The target was the NTR domain of mouse secreted frizzled-related protein 2: CEACKTKNEDDNDIMETLCKNDFALKIKVKEITYINRDTKIILETKSKTIYKLNGVSERDLKKSVLWLKDSLQCTCEEMNDINAPYLVMGQKQGGELVITSVKRWQKGQREFKRISRSIRKLQC

The starting antibody Fv, with its heavy chain (HC) and light chain (LC) each numbered sequentially, was: VH: EVQLVQSGAEVKKPGESLKISCKGSGYTFTDYEMGWVRQMPGKGLEWMGYIYAGESDIRYSEKFKVQVTISADKSISTAYLQWSSLKASDTAMYYCARLDFISPFTLIMDVWGQGTLVTVSS VL: DIVMTQTPLSLSVTPGQPASISCRSSQSLQRGIIYNLLHWYLQKPGQSPQLLIYEASNRFSGVPDRFSGSGSGTDFTLKISRVEAEDVGVYYCMQDKGIPFTFGQGTKVEIK

This is the structural model for those sequences.
Amino acid sequence: CEACKTKNEDDNDIMETLCKNDFALKIKVKEITYINRDTKIILETKSKTIYKLNGVSERDLKKSVLWLKDSLQCTCEEMNDINAPYLVMGQKQGGELVITSVKRWQKGQREFKRISRSIRKLQC
Amino acid sequence: EVQLVQSGAEVKKPGESLKISCKGSGYTFTDYEMGWVRQMPGKGLEWMGYIYAGESDIRYSEKFKVQVTISADKSISTAYLQWSSLKASDTAMYYCARLDFISPFTLIMDVWGQGTLVTVSS
Amino acid sequence: DIVMTQTPLSLSVTPGQPASISCRSSQSLQRGIIYNLLHWYLQKPGQSPQLLIYEASNRFSGVPDRFSGSGSGTDFTLKISRVEAEDVGVYYCMQDKGIPFTFGQGTKVEIK
């Protein structure tokens, strides 16, 4: 589970991760379901904040489903608390939204503003 | 309570230098951008630029880029707007305003200073 | 630069009657699918500007519910359902999508 491993959180790392991915969202998890080797994550619909979309439509987001691929062998501690918000980034793969990075949202307004400033500076 | 207090009115002659100030209180100064807005007599509002003192990030409107310098001293929570050589056309009211990210893409000016009237005449 | 055009530039309103102000931008102010980067400010006589509406339709804290905003993309409207004496001043639309941030010319609202 590369998506669940903690990474360095400085501004350069965030900008690099934003550039690699098709979406960046602040979400809350409603339900987690295991299907084959994958994890299906159903989002709380009222709790989405959109930081980036590239090639991802509003219709894609209305499905409220994200996938962790090949997640059978690991526990994603970053998503264990259903009531907590998370920052998720990922890519659209074959019509599905696949998570590549997840991080627990811990710093409230300061983290929100840090990410917003990074988006304003973003040059990919 | 959040307050922005600007320096007092100035009466100057063309060619003189000037530095006006905007002191923020009641919040963490380095967490917010501080913007400057000009209002010429009887005219509308013009955005001049902002500074983010937390990273010394400064953005100017191209119209004002060579006319003024925006700066800050974070140790005293104060932003500055500065002219090296005033012109009569610099006569205006100048406001500072705190900018806040209210959404991932939106900066709003949620708190304004009282304004500093600068009069430049022969 | 994104040009912001307001109409009308001046408006005389009988107290208690509605008022409507239009703002048109030279470029779409939409970003991130659902965000419209258009805001409304009021400058009352002798005062600093104050924020009324952000992102086209959201009332800022402390703003009476007789103020409402609508629109998307390039066309936006501010409405006052019942104009009161304290609503006199100049209303500005403003965009922060592009640098420089730009204001409309202003709409002066007076009581007749």
């Amino acid at each position: 589970c590369e998506a669940c491993k903690t990474k360095n959180e400085d501004d350069n790392d965030i900008m690099e991760t934003l550039c690699k991915n098709d979406f960046a969202l602040k979400i809350k998890v409603k339900e987690i379901t295991y299907i084959n080797r994958d994890t299906k994550i159903i989002l709380e619909t009222k709790s989405k904040t959109i930081y980036k979309l590239n090639g991802v439509s509003e219709r894609d987001l209305k499905k409220s489903v994200l996938w962790l691929k090949d997640s059978l062998q690991c526990t994603c501690e970053e998503m264990n608390d259903i009531n907590a918000p998370y920052l998720v980034m990922g890519q659209k793969q074959g019509g599905e939204l696949v998570i590549t990075s997840v991080k627990r949202w811990q710093k409230g307004q300061r983290e929100f503003k840090r990410i917003s400033r990074s988006i304003r500076k973003l040059q990919c | 309570e959040v307050q922005l207090v600007q320096s007092g009115a100035e009466v100057k002659k063309p060619g003189e230098s000037l530095k006006i100030s905007c002191k923020g209180s009641g919040y963490t100064f380095t967490d917010y951008e501080m913007g400057w807005v000009r209002q010429m007599p009887g005219k509308g509002l013009e955005w001049m630029g902002y500074i983010y003192a937390g990273e010394s990030d400064i953005r100017y409107s191209e119209k004002f880029k060579v006319q003024v310098t925006i700066s800050a001293d974070k140790s005293i929570s104060t932003a500055y707007l500065q002219w090296s050589s005033l012109k009569a056309s610099d006569t205006a009211m100048y406001y500072c305003a705190r900018l806040d990210f209210i959404s991932p893409f939106t900066l709003i000016m949620d708190v304004w200073g009282q304004g500093t009237l600068v009069t430049v005449s022969s | 630069d994104i040009v912001m055009t307001q109409t009308p530039l001046s408006l005389s309103v009988t107290p208690g009657q509605p008022a409507s102000i239009s703002c048109r931008s030279s470029q779409s102010l939409q970003r991130g699918i659902i965000y419209n980067l258009l805001h409304w400010y009021l400058q009352k006589p002798g005062q600093s500007p104050q924020l009324l509406i952000y992102e086209a339709s959201n009332r800022f804290s402390g703003v009476p519910d007789r103020f409402s905003g609508s629109g998307s993309g390039t066309d936006f409207t501010l409405k006052i359902s019942r104009v009161e004496a304290e609503d006199v001043g100049v209303y500005y639309c403003m965009q922060d999508k592009g640098i420089p941030f730009t204001f409309g010319q202003g709409t002066k609202v007076e009581i007749k």

All structures and effects were computed rather than measured, with each outcome resting on how a structure prediction model rated the interface.

## Round 1: HC 50, 59 and 104

Mutating HC tyrosine 50 to leucine, arginine 59 to glutamine and proline 104 to leucine gave a design that ranked lower than the start. HC Pro104 had rested against target Thr49, Tyr51 and Phe112, with a backbone hydrogen bond to Ser116, while the other two residues had only grazed the target. Losing the proline was a plausible cause, but the mutations came together and the new complex could not be modelled reliably.

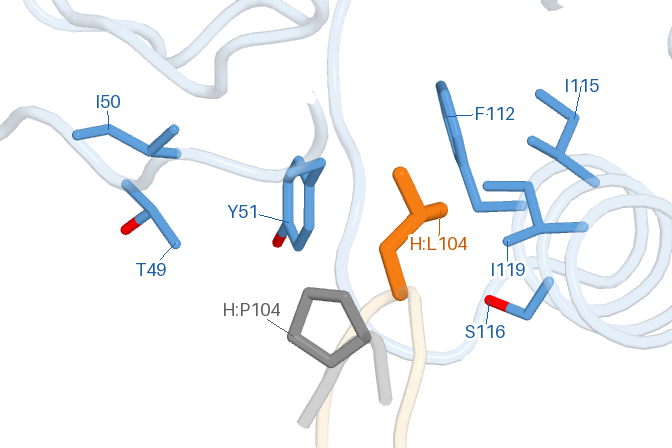
HC proline 104 to leucine is shown near target Thr49, Tyr51, Phe112 and Ser116, with the old side chain gray, the new one orange and target residues blue. These views use one predicted model apiece and draw its polar contacts as dashes; only those that persist from model to model count as bonds in the text.

## Round 2: HC 59 and 102

HC arginine 59 to tyrosine and isoleucine 102 to methionine left the ranking about level. HC Tyr59 brushed target Lys121 as the arginine had, and HC Met102 gave up a faint contact with target Phe112. Elsewhere, new contacts with target Lys113 may have offset losses that included the salt bridge from HC Glu55 to target Lys121.

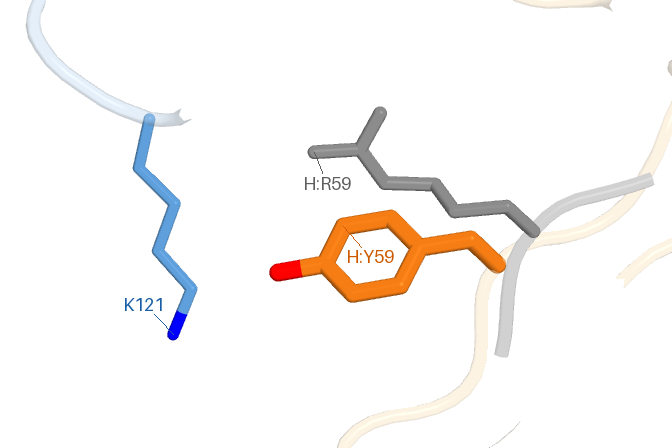
HC arginine 59 to tyrosine is shown beside target Lys121.

## Round 3: HC 105 and LC 30

Together, HC phenylalanine 105 to proline and LC glutamine 30 to glutamate were predicted to diminish binding. The proline kept the backbone hydrogen bond to target Arg120 but lost the phenyl ring's packing against Ile119. Neither residue at LC 30 made a lasting target contact, so the missing hydrophobic contact was the likelier cause, though it was not tested alone.

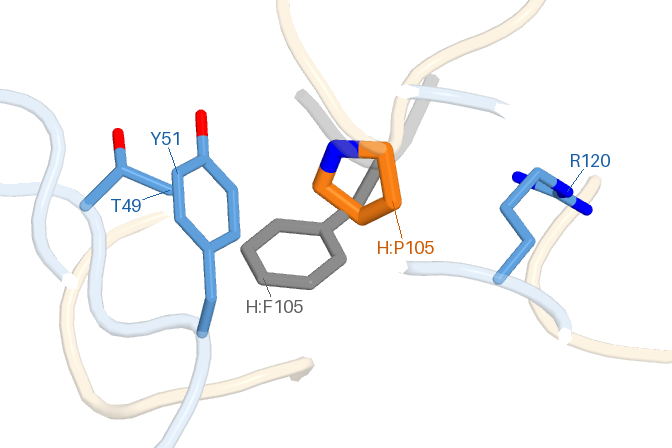
HC phenylalanine 105 to proline is shown with target Thr49, Tyr51 and Arg120, the old binder overlaid on the new pose.

## Round 4: HC 31

With HC aspartate 31 mutated to tyrosine, predicted binding was essentially unchanged. The aspartate had formed a salt bridge with target Arg110 and a backbone hydrogen bond to Arg117, whereas the tyrosine simply lay against Arg110. Aromatic rings pack well on arginine, which may have helped make up for the lost charge pair.

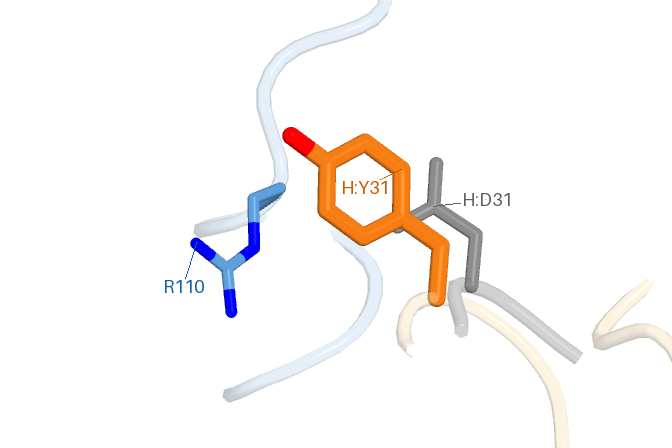
HC aspartate 31 to tyrosine appears next to target Arg110.

## Round 5: LC 31

The design carrying LC arginine 31 to aspartate was predicted to bind worse, and the start remained the running best. The arginine had only skimmed target Ile119, and the mutant could not be placed on the target with confidence. So faint a contact did not explain the cost of this charge reversal.

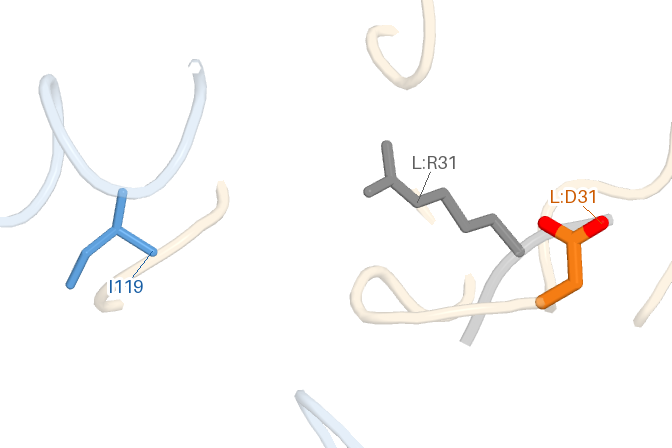
LC arginine 31 to aspartate is drawn with target Ile119.

## Round 6: HC 52 and 103, LC 32

HC tyrosine 52 to phenylalanine, HC serine 103 to glycine and LC glycine 32 to valine were jointly predicted to boost binding, and all three entered the running best. The HC positions kept their contacts, with 52 lying against target Arg117 and 103 grazing target Phe112 and Ser116.

LC Gly32 had made no stable contact, but Val32 reached Ile50, Lys52 and Leu53 on a target strand. Nearby, LC Ile34 gained packing against target Ile50, and LC Tyr35 hydrogen-bonded to that residue's backbone. A branched nonpolar side chain plausibly helped seat the loop along the strand, although the valine's share of the gain was not isolated.

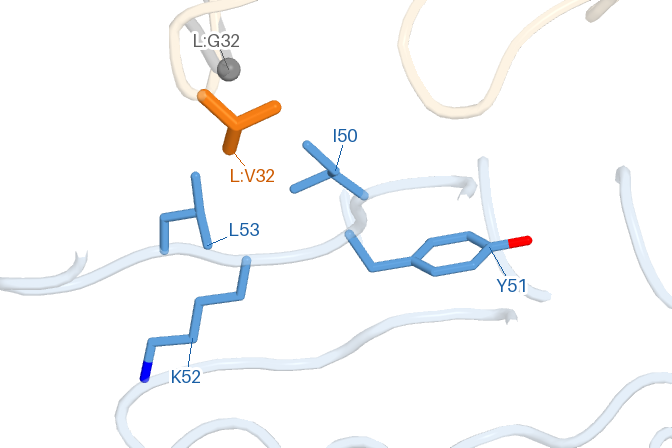
LC glycine 32 to valine is shown with target Ile50, Tyr51, Lys52 and Leu53.

## Round 7: LC 97

LC lysine 97 to arginine ranked alongside the new running best and was not kept. The lysine had made marginal contact with target Arg120, and the arginine found no regular partner. Keeping the same charge at the fringe of the interface appeared to matter little.

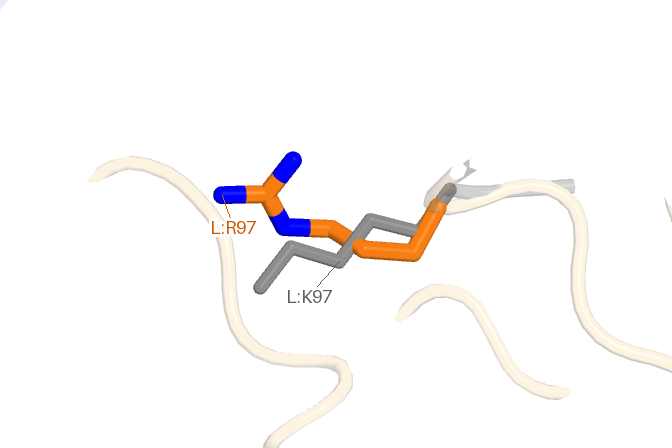
LC lysine 97 to arginine is shown with no target residue close enough to draw.

## Round 8: HC 52 and 103, LC 32

Two reversions, HC phenylalanine 52 to tyrosine and glycine 103 to serine, were combined with LC valine 32 to isoleucine, and the design ranked lower. LC Ile32 held on to target Leu53 but lacked the valine's contacts with Ile50 and Lys52. HC Tyr52 added a hydrogen bond to target Arg117, while HC Tyr32 lost one to target Lys113. A poorer fit on the strand, the return of the serine, or both could have been responsible.

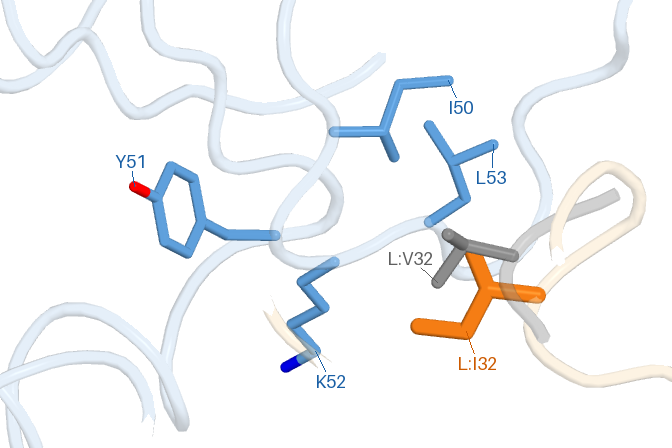
LC valine 32 to isoleucine appears beside target Ile50, Tyr51, Lys52 and Leu53.

## Round 9: LC 97

Changing LC lysine 97 to tyrosine made no appreciable difference to predicted binding. Like the lysine, the ring scarcely reached target Arg120. A few contacts elsewhere disappeared without evident cost, and the similar results for lysine, arginine and tyrosine suggested that this side chain contributed little.

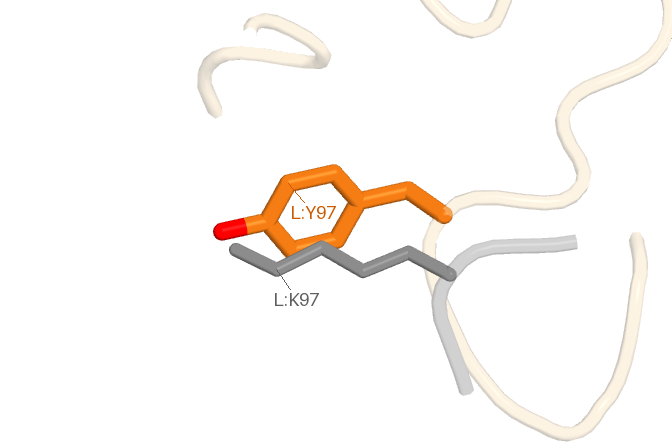
LC lysine 97 to tyrosine is shown without target residues, none being near enough.

## Round 10: HC 52 and 104

HC phenylalanine 52 to tyrosine, paired with HC proline 104 to glycine, was predicted to diminish binding. HC Tyr52 again hydrogen-bonded to target Arg117, but HC Gly104 lost the proline's packing against target Thr49 and Tyr51. Proline supplies both a nonpolar ring and a restrained backbone, so glycine may have left the loop less well fitted and more mobile.

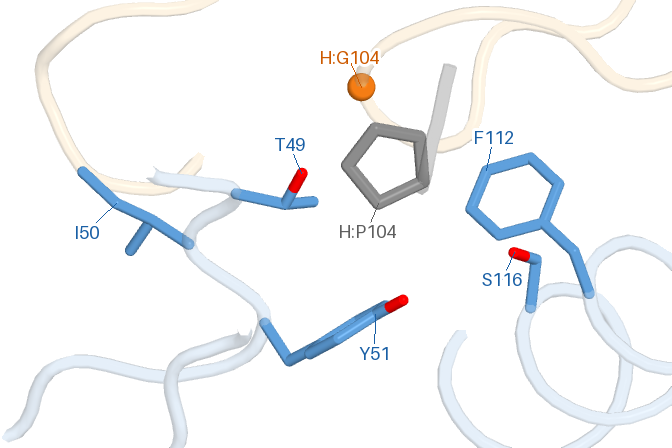
HC proline 104 to glycine is drawn among target Thr49, Ile50, Tyr51, Phe112 and Ser116.

## Round 11: HC 52

On its own, HC phenylalanine 52 to tyrosine ranked about the same, and the running best kept phenylalanine. Either ring lay against target Arg117, so the hydroxyl seemed dispensable. This pointed to HC Gly104 as the liability in round 10, and to mutations other than the one at HC 52 in rounds 6 and 8.

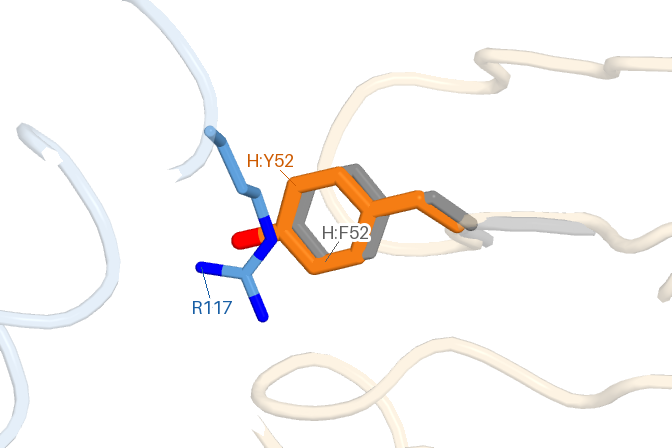
HC phenylalanine 52 to tyrosine is shown beside target Arg117.

## Round 12: HC 102 and 103

A design with HC isoleucine 102 to tyrosine and glycine 103 to serine was predicted to bind worse. Both positions still made only glancing contacts, but HC Tyr32 lost its hydrogen bond to target Lys113 and HC Glu55 its salt bridge to target Lys121. The effect may have passed through the shape of the loop. Restoring HC Ser103 had now accompanied two setbacks, though never as the sole mutation.

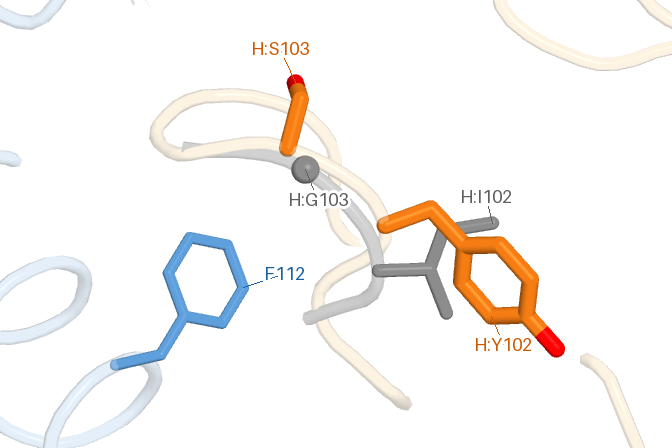
HC isoleucine 102 to tyrosine and glycine 103 to serine appear with target Phe112.

## Round 13: LC 33 and 34

LC isoleucine 33 to aspartate and isoleucine 34 to valine ranked slightly higher, and both were carried forward. LC Val34 preserved the packing against target Ile50. LC Ile33 had leaned on target Leu53 and Glu58, whereas the aspartate only grazed Glu58, and LC Val32 also lost target Leu53. These contacts did not account for the small gain, but they suggested that Leu53 was not an essential partner.

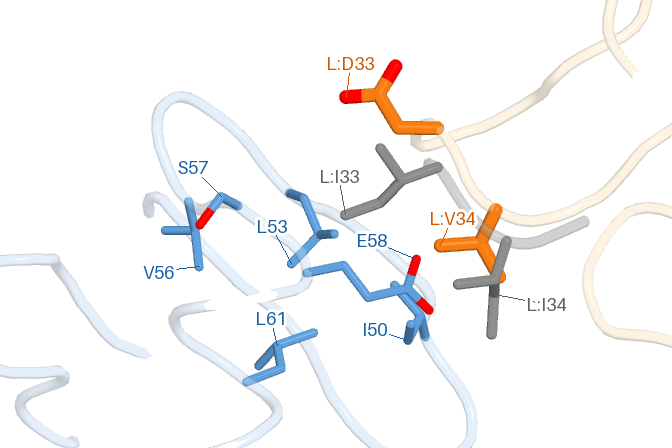
LC isoleucine 33 to aspartate and isoleucine 34 to valine are shown near target Ile50, Leu53 and Glu58.

## Round 14: HC 32

Predicted binding held steady when HC tyrosine 32 was mutated to histidine, and the tyrosine stayed. Its hydrogen bond to target Lys113 gave way to a weak touch from the shorter histidine. That bond therefore seemed to add little, perhaps because HC Asp100 also paired with the lysine.

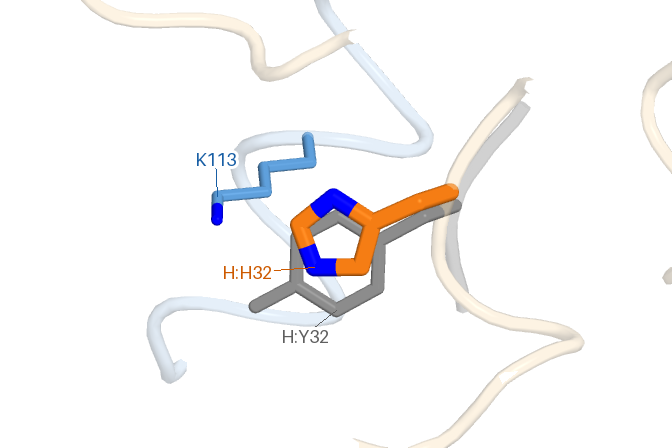
HC tyrosine 32 to histidine is drawn next to target Lys113.

## Round 15: HC 103 and LC 32

HC glycine 103 to lysine with LC valine 32 to tyrosine ranked on a par with the running best, and neither was retained. HC Lys103 reached target Thr49. LC Tyr32 covered target Ile50 and Lys52 as the valine had, and added packing on Leu53 and a hydrogen bond to its backbone.

The binder also shifted on the target. HC Glu33 gained a salt bridge to target Arg120, but those from HC Asp57 to target Lys121 and from HC Asp100 to target Lys113 were lost. Gains along the strand may have been cancelled by losses along the helix.

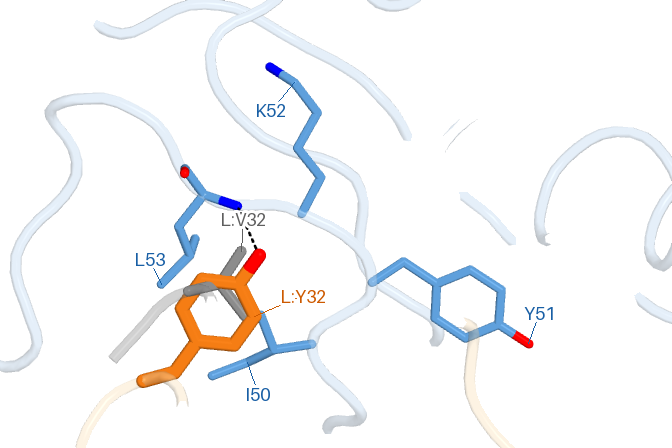
LC valine 32 to tyrosine is shown with target Ile50, Tyr51, Lys52 and Leu53.

## Round 16: HC 99

The mutation of HC leucine 99 to glycine was predicted to boost binding slightly and joined the running best. Neither residue made a persistent target contact, but HC Gly103 gained a backbone hydrogen bond to target Ser116. Removing a side chain near the base of the loop may have let its tip settle against the helix.

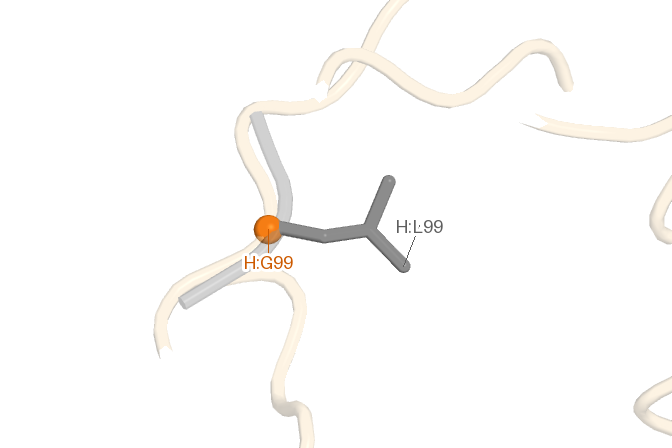
HC leucine 99 to glycine appears with no target residue within drawing range.

## Round 17: HC 102

After HC isoleucine 102 to phenylalanine, the design was predicted to bind about as well as before, and the isoleucine was kept. The faint contact with target Phe112 vanished, as did the hydrogen bond from HC Gly103 to target Ser116. Losing that bond at no clear cost cautioned against crediting it with all of the previous gain.

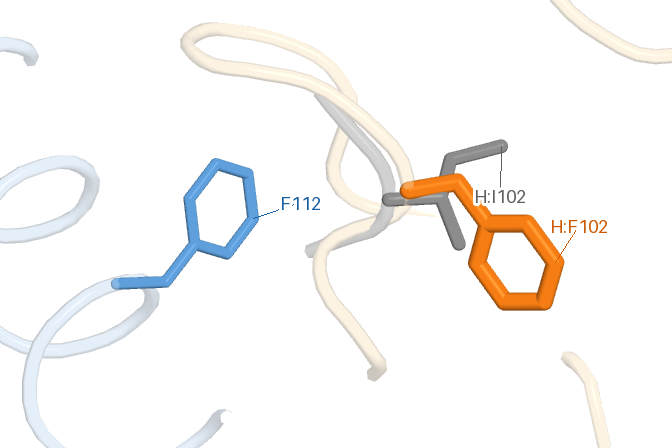
HC isoleucine 102 to phenylalanine is shown beside target Phe112.

## The final design

The best design overall came from round 16 and ranked far higher than the start, with moderate confidence in its predicted interface. It carried HC Phe52, Gly99 and Gly103, together with LC Val32, Asp33 and Val34.

Its sequence was: VH: EVQLVQSGAEVKKPGESLKISCKGSGYTFTDYEMGWVRQMPGKGLEWMGYIFAGESDIRYSEKFKVQVTISADKSISTAYLQWSSLKASDTAMYYCARGDFIGPFTLIMDVWGQGTLVTVSS VL: DIVMTQTPLSLSVTPGQPASISCRSSQSLQRVDVYNLLHWYLQKPGQSPQLLIYEASNRFSGVPDRFSGSGSGTDFTLKISRVEAEDVGVYYCMQDKGIPFTFGQGTKVEIK

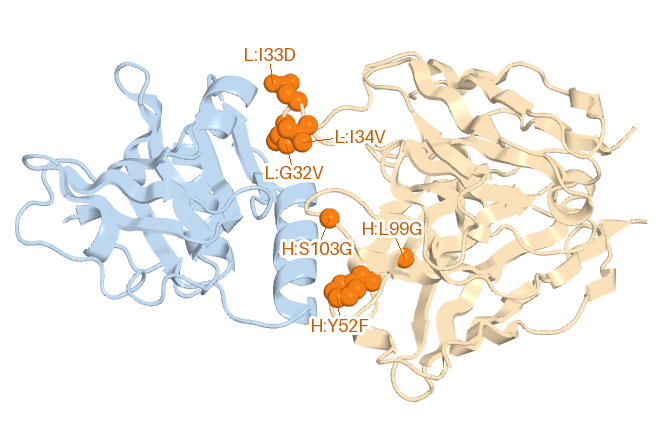
The whole final complex is shown with the target pale blue, the binder pale orange and side chains that differ from the start as orange spheres.

## What the target wanted

The predictions favored acidic side chains facing the target's basic helical surface. HC Asp31 paired with target Arg110, HC Asp100 with Lys113, HC Glu33 with Arg117, HC Glu55 with Lys121 and LC Asp96 with Arg120. Of these, only HC 31 was varied, and it tolerated tyrosine. Aromatic rings complemented the charges: phenylalanine or tyrosine at HC 52 against target Arg117, HC Phe101 along the helix, and HC Phe105 against target Tyr51 and Ile119.

On the target strand, the predictions favored proline at HC 104 against Thr49 and Tyr51, and an LC loop gathered around target Ile50, with nonpolar Val32 and Val34 and a hydrogen bond from Tyr35. Glycine at HC 99 helped slightly, and glycine at HC 103 accompanied the clearest gain.

The mutations to avoid were aspartate at LC 31 and, on the evidence of combined mutations, replacing HC Pro104, putting proline at HC 105 or restoring serine at HC 103. Larger side chains at LC 32, LC 97 and HC 102 brought no predicted advantage over the final design's residues in the variants tried.